The starting design is a 114-residue nanobody set against a largely helical surface of a DUF6547 family protein from Verrucomicrobiota. All structures are computed, and every statement about binding rests on a prediction, not a measurement.

Target: MSTPLQLYKKLLDGLVSIRTDVLGMWIRDRGWPELPENQKFNELLAQLTPEQREVVADIAAQARDGGIHDALVHLHDQICIDGLRLVQNGIELPVEPFDTQLYWDWTARCLGADWPDEQPQTTHLDGNSTRHEQMVDAVPKD

Starting design: QVQLVESGGGLVQAEGSLRLSCLVSGDYISFNTVGWYRQAPGKQREFVARISRFGGTYYADSVRGRFTISKDNSKKTLYLQMGSLQPEDTAVYYCRLYAKRAYWGQGTQVTVSS

In silico complex, binder last:
């Protein structure tokens, strides 16, 4: 039987996994499936260099990640401010189990950070998300 | 430390306009979602608008079409242009940064008289 914390981790890692799809492969290599509604896309791709296709694939990936992030920001607000709760088979998922925000935990996992220690944090330490915090830490300190 | 400083609040008549600003320390505004919340006396804090790090905007239904959120990364400033203001918009408006933790400003009072 999964613990509430295990259900939380599984939810977010599942949302990380949906980022891996065939769209990038279509743009870089195969094109869209041969259907009438896709003809415009494949006609455009035929005009692009491999380097241009790589840029388009990166744009598409950023758009997908942005959509997921924005959805998690919205969901997090409903959970933390509006009292929404996620329940799986009678088990309520925890709210902010690492003293971090839902969208932050997802972003950290997307960047390859490990899940924090199973123990709740006793201070305001961050055991994950070094890349996201490193972007912030690149700003000169006053 | 993350600092958020709101300004631009005040007293305005119904149907009037106001522009709120929020100065965000460091480079946080370039890499994080930022937004606005408000809290009327005796009520829970409620979402107003946010702008994602990727540029997408989202608005509460009650303000859609009347308010416009924007930002200027070079000035490290988040804006809320409020139009067609109604007495129901009276509240303290808070800037919020969606980073590892939730960060809030001190708030700026907006009062809309009838």
């Amino acid at each position: 039987m999964s613990t509430p914390l295990q259900l939380y981790k599984k939810l977010l890692d599942g949302l990380v996994s949906i980022r891996t799809d065939v769209l990038g492969m279509w743009i870089r290599d195969r094109g869209w499936p041969e259907l009438p509604e896709n003809q415009k896309f494949n006609e455009l791709l035929a005009q692009l260099t491999p380097e241009q296709r790589e840029v388009v694939a990166d744009i598409a990936a950023q758009a997908r990640d942005g959509g997921i992030h924005d959805a998690l920001v919205h969901l997090h607000d409903q959970i933390c401010i509006d009292g929404l709760r996620l329940v799986q088979n009678g088990i309520e998922l925890p709210v902010e189990p690492f003293d971090t925000q839902l969208y932050w935990d997802w972003t950290a996992r997307c960047l390859g950070a490990d899940w924090p220690d199973e123990q709740p944090q006793t201070t305001h330490l961050d055991g994950n998300s070094t890349r996201h915090e490193q972007m912030v830490d690149a700003v000169p300190k006053d | 430390q993350v600092q958020l400083v709101e300004s631009g609040g005040g007293l305005v008549q119904a149907e009037g306009s106001l522009r709120l600003s929020c100065l965000v320390s460091g480079d946080y505004i370039s890499f994080n979602t930022v937004g606005w919340y408000r809290q009327a006396p005796g009520k829970q804090r409620e979402f107003v608008a946010r702008i994602s790090r990727f540029g997408g905007t989202y608005y509460a239904d009650s303000v859609r079409g009347r308010f416009t959120i924007s930002k200027d990364n070079s000035k490290k400033t988040l804006y809320l242009q409020m139009g067609s203001l109604q007495p129901e918009d009276t509240a303290v408006y808070y800037c919020r940064l969606y980073a590892k933790r939730a960060y809030w400003g001190q708030g700026t009072q907006v009062t809309v008289s009838s």

Numbering is sequential along each chain, and residues belong to the nanobody unless assigned to the target. Y37, R50, R96 and Y98 converge on target D77. CDR2 lies along the target helix bearing G66 and H74, CDR3 runs beside target residues 99–104, and CDR1 meets target residues 132–139.

## Round 1: F54Y + A99S

The replacements are F54->Y + A99->S. F54 rests against target G66, and the A99 backbone hydrogen-bonds to target Y103. The variant is predicted to bind more strongly and becomes the running best.

The nanobody repositions, and R101 loses its salt bridge to target D99. Y54 only grazes target Q62, while S99 keeps the backbone bond and adds a hydrogen bond to target D137. The serine hydroxyl may help, but neither replacement is tested alone.

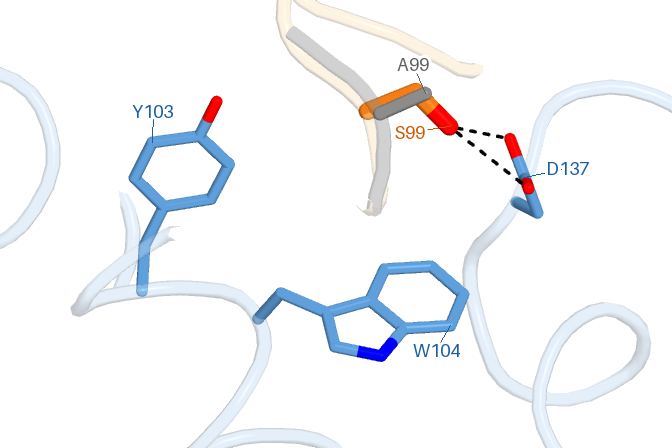
A99->S near target Y103, W104 and D137, with the old side chain gray, the new one orange and target residues blue. The close-ups each come from a single predicted structure, whose polar contacts are dashed; some don't hold up in repeat predictions, and the text doesn't count them.

## Round 2: S99G + A102S

In S99->G + A102->S, the outgoing serine bonds to target Y103 and D137, and the alanine brushes target Q101. The variant's predicted grip is looser than before, so the running best stands.

S102 remains marginal, and G99 retains only the backbone bond. In the altered pose, Y98 no longer presses against target D77, although R101 regains its salt bridge. Glycine may leave CDR3 too flexible.

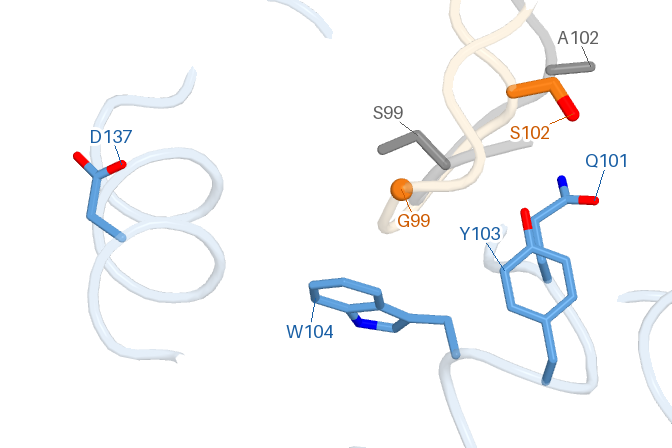
S99->G + A102->S near target Q101, Y103, W104 and D137.

## Round 3: Y98S + S99G

Y98->S + S99->G again removes the serine that bonds to target Y103 and D137, along with a tyrosine that contacts target V73, D77 and Y103. The expected effect on affinity is strongly detrimental, and the pair is dropped.

The variant cannot be placed reliably on the target. Since G99 accompanies a smaller decline in round 2, losing the aromatic ring and its hydrogen bond to target D77 is the likelier cause.

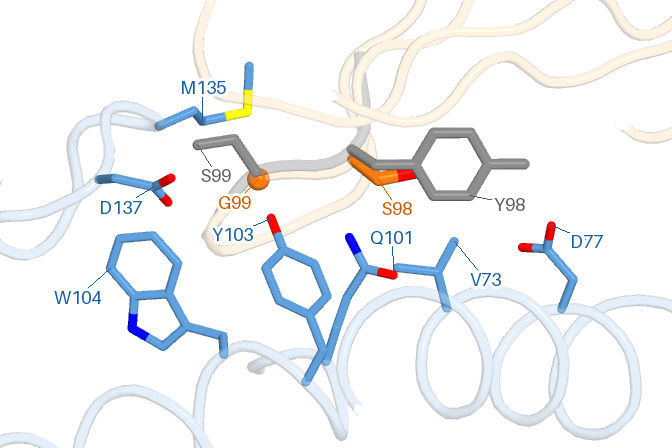
Y98->S + S99->G near target V73, D77, Y103 and D137.

## Round 4: T57I

T57->I changes a CDR2 residue with no persistent target contact. The variant is expected to bind more tightly than the running best and takes its place.

I57 makes no lasting contact either, but the nanobody settles differently. R53 meets target H69, Y54 lies against target Q62 and H69, and R50 and Y58 leave target H74. The effect appears indirect, perhaps through the shape of CDR2.

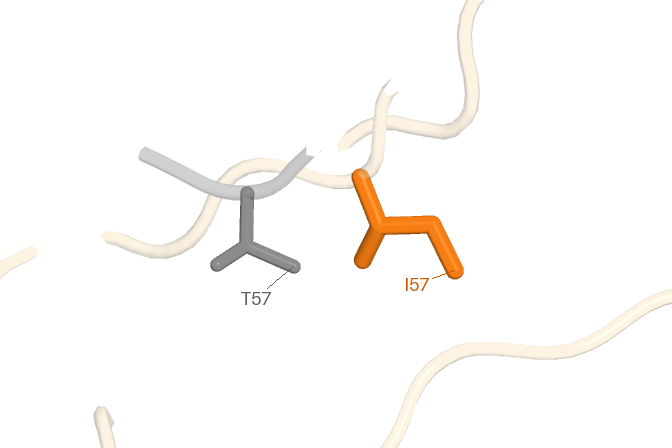
T57->I, with no target residue close enough to draw.

## Round 5: F31R + R50S

The replacements are F31->R + R50->S. F31 now has no consistent partner, whereas R50 leans on target V73 and forms a salt bridge with target D77. Carrying both, the binder is predicted to bind worse than the running best, which is retained.

Neither new residue engages the target. As the nanobody moves, Y98 releases target D77 and framework W104 leaves target I81. Serine's lack of reach and charge plausibly unsettles this cluster.

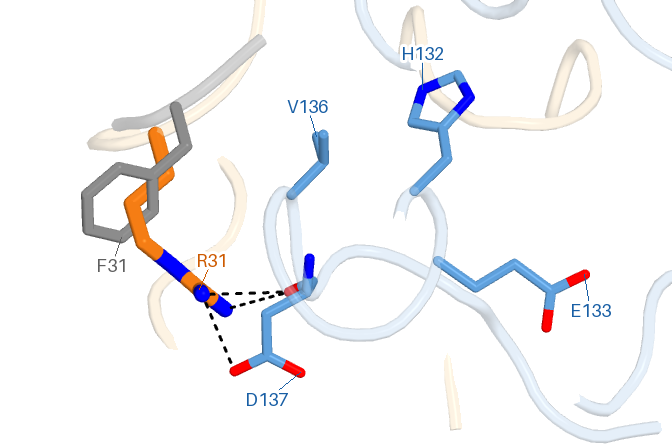
F31->R near target H132, E133, V136 and D137.

## Round 6: R101F

R101->F replaces an arginine that, in the running best, again forms a salt bridge with target D99. In the prediction, this binder performs like the running best, and it is not adopted.

F101 lies against the same aspartate. The exchange suggests that this salt bridge contributes little, or that contact with the ring compensates.

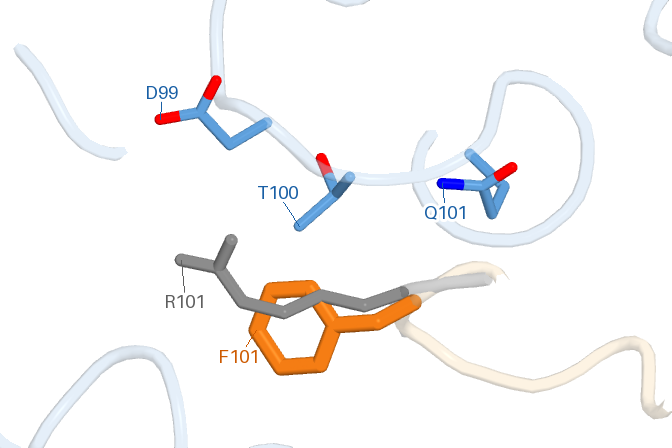
R101->F near target D99, T100 and Q101.

## Round 7: G56R

G56->R introduces a long cationic side chain where glycine skims target D70. The variant is predicted to bind about as strongly as the running best, so glycine stays.

R56 forms a salt bridge with target D70 and hydrogen-bonds to the backbone of target A63 and G66. Y54, however, loses target Q62. That loss, or the cost of immobilizing an arginine, may cancel the new bonds.

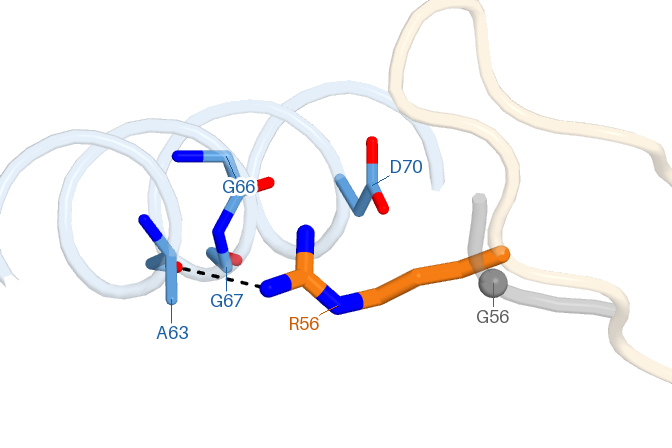
G56->R near target A63, G66, G67 and D70.

## Round 8: Y28V + Y58S

Y28->V + Y58->S removes two rings: Y28 touches target V136, and Y58 lies against and hydrogen-bonds to target D70. The modelled grip is no tighter or looser than before, and the running best is unchanged.

Neither smaller residue maintains a target contact, which suggests that both tyrosines are dispensable here.

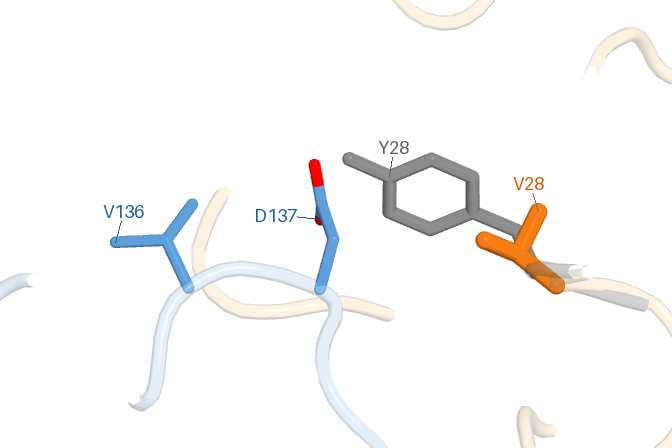
Y28->V near target V136 and D137.

## Round 9: K100V + R101H

In K100->V + R101->H, the lysine contacts target T100 and W104 and pairs backbones with target Q101, while the arginine bridges to target D99. The predicted effect on affinity is severely detrimental, and both are discarded.

V100 preserves the lysine's contacts, H101 bonds to the backbone of target D99, and framework W104 leaves target I81. These modest changes do not explain the large decline. Removing two positive charges near an acidic surface may matter, given that removing only R101 is tolerated in round 6.

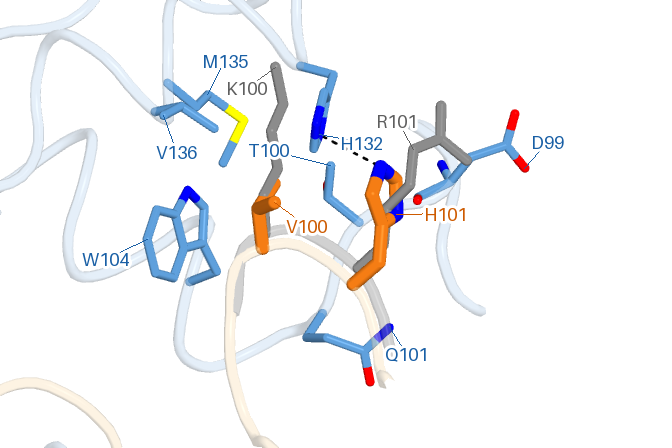
K100->V + R101->H near target D99, T100, Q101 and W104.

## Round 10: R53I + S99I

The replacements are R53->I + S99->I. R53 rests on target H69, and S99 now bonds only through its backbone, to target Y103. The variant is expected to bind far less tightly than the running best and is set aside.

I53 finds no regular partner. I99 loses the backbone bond and only grazes target Q101, Y103 and W104. A bulky, branched residue may fit poorly here, since alanine, serine and glycine all allow that bond.

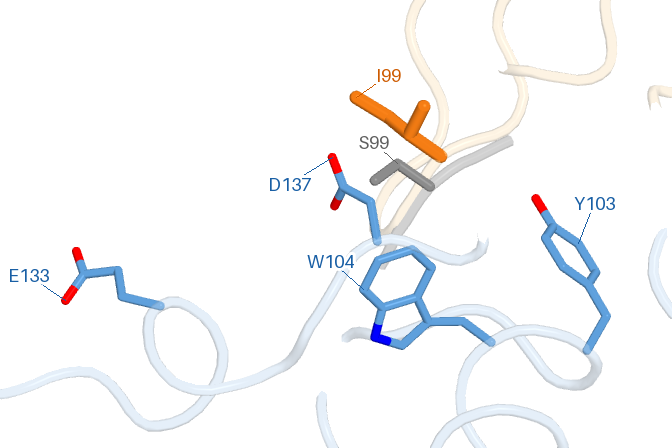
S99->I near target Y103, W104, E133 and D137.

## Round 11: G56D + Y58R

G56->D + Y58->R places charges at two positions facing target D70, which the glycine skims and the tyrosine hydrogen-bonds to. With these, the binder is expected to bind much worse than the running best, which stays.

No dependable binding arrangement emerges. Position 56 tolerates arginine and Y58 appears dispensable, so repulsion between D56 and target D70 is a reasonable suspect, though R58 may also interfere.

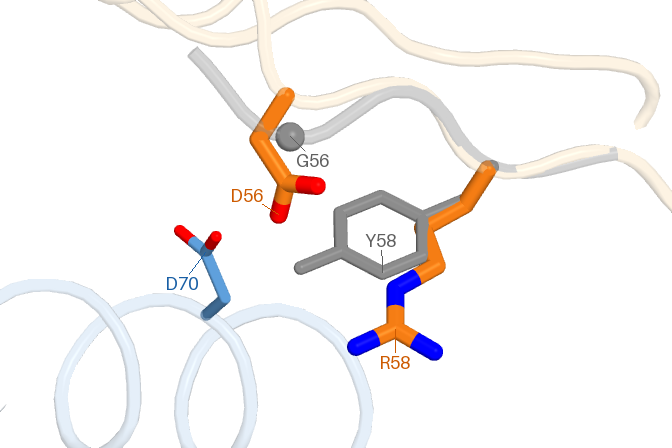
G56->D + Y58->R near target D70, with the variant laid onto the earlier design's pose.

## Round 12: R50I + Y98R

R50->I + Y98->R alters two residues that both contact target V73 and D77, with Y98 also reaching target Y103. The resulting binder is predicted to underperform the running best by a wide margin and is not kept.

Its position on the target is unresolved. Arginine at 98 apparently cannot make up for losing both the ring and the R50 salt bridge, consistent with rounds 3 and 5.

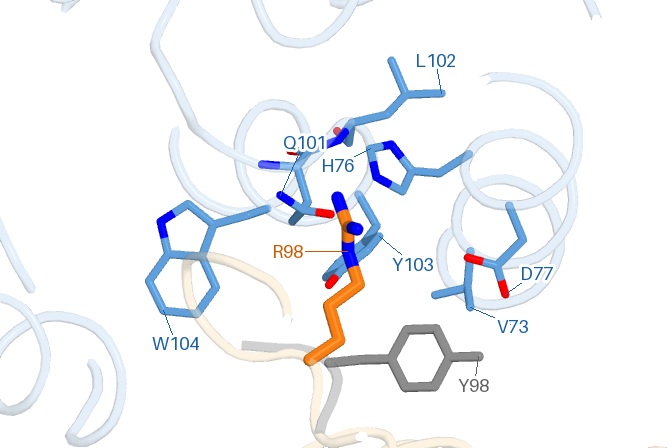
Y98->R near target V73, H76, D77 and Y103, with the variant superimposed on the earlier design's pose.

## Round 13: R96K

R96->K changes a residue that forms a salt bridge with target D77. The variant is predicted to bind about as strongly as the running best, and arginine is retained.

K96 makes the same bridge, suggesting that either long, positive side chain serves.

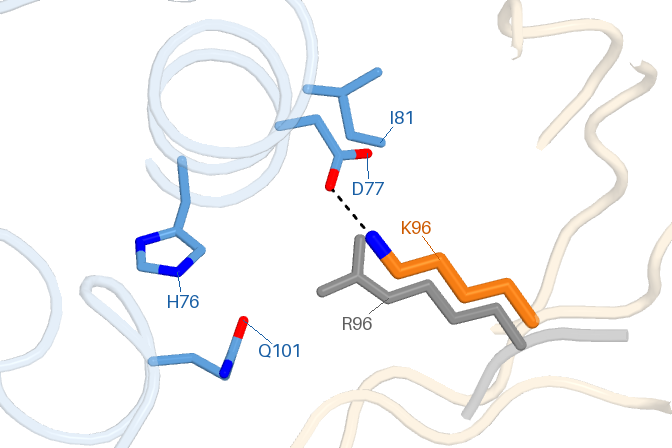
R96->K near target H76, D77, I81 and Q101.

## Round 14: Y28D + R53P

In Y28->D + R53->P, the tyrosine touches target V136 and the arginine touches target H69. The computed grip is tighter than before, making this variant the running best.

Neither new residue holds onto the target, but the nanobody adjusts and R96 gains a hydrogen bond to target H76. Proline may stiffen CDR2 in a favorable shape, although its effect cannot be separated from that of D28.

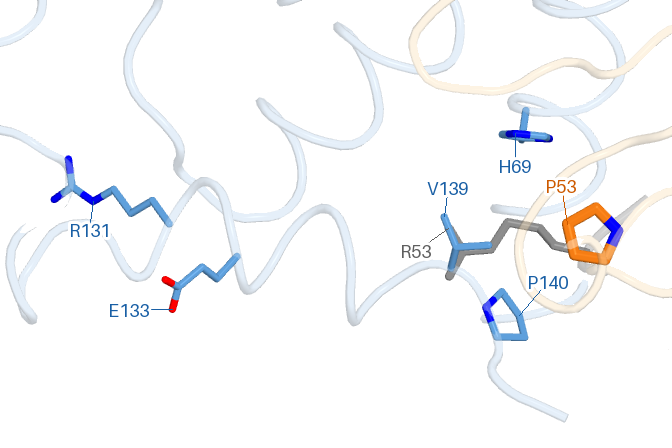
R53->P near target H69, R131, E133, V139 and P140.

## Round 15: Y54N + R101K

The replacements are Y54->N + R101->K. Y54 spans target Q62, G66 and H69, while R101 now only brushes target D99, Q101 and Y103. The expected effect on affinity is strongly detrimental, and the running best stands.

Both new residues make only glancing contacts, and R96 loses its bond to target H76. Because position 101 accepts phenylalanine in round 6, the missing ring at 54 is the more probable cause.

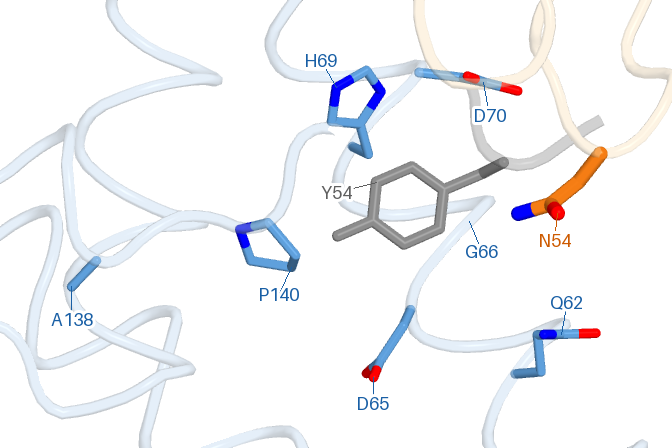
Y54->N near target Q62, D65, G66, H69 and D70.

## The resulting design

The best design comes from round 14 and carries Y28->D + R53->P + F54->Y + T57->I + A99->S. It is predicted to bind far better than the start, with a confidently modelled interface.

Final design: QVQLVESGGGLVQAEGSLRLSCLVSGDDISFNTVGWYRQAPGKQREFVARISPYGGIYYADSVRGRFTISKDNSKKTLYLQMGSLQPEDTAVYYCRLYSKRAYWGQGTQVTVSS

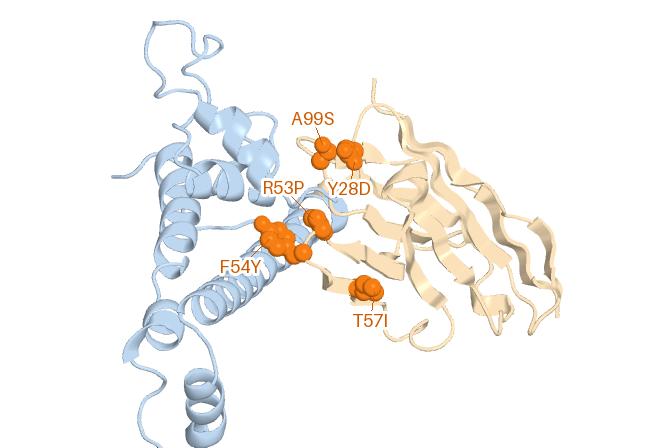
The final complex, with the target pale blue, the binder pale orange and side chains that differ from the start as orange spheres.

The predictions favor a binder centered on target D77, with R50 and a positive residue at 96 supplying salt bridges, and Y37 and Y98 supplying hydrogen bonds. Y98 also covers target V73, H76 and Y103, while Y37 and framework W104 cover target I81. On one flank, they favor an aromatic ring at 54 across target Q62, G66 and H69. On the other, they favor a small residue at 99, preferably serine, and K100, whose backbones bond to target Y103 and Q101 respectively.

Isoleucine at 57 and the D28 and P53 pair are favored without touching the target, whereas extra bonds from R56 bring no predicted gain. The changes to avoid, all inferred from paired replacements, are removing R50, Y54 or Y98, putting glycine or a bulky residue at 99, placing an acid beside target D70, and stripping the positive charge from both 100 and 101.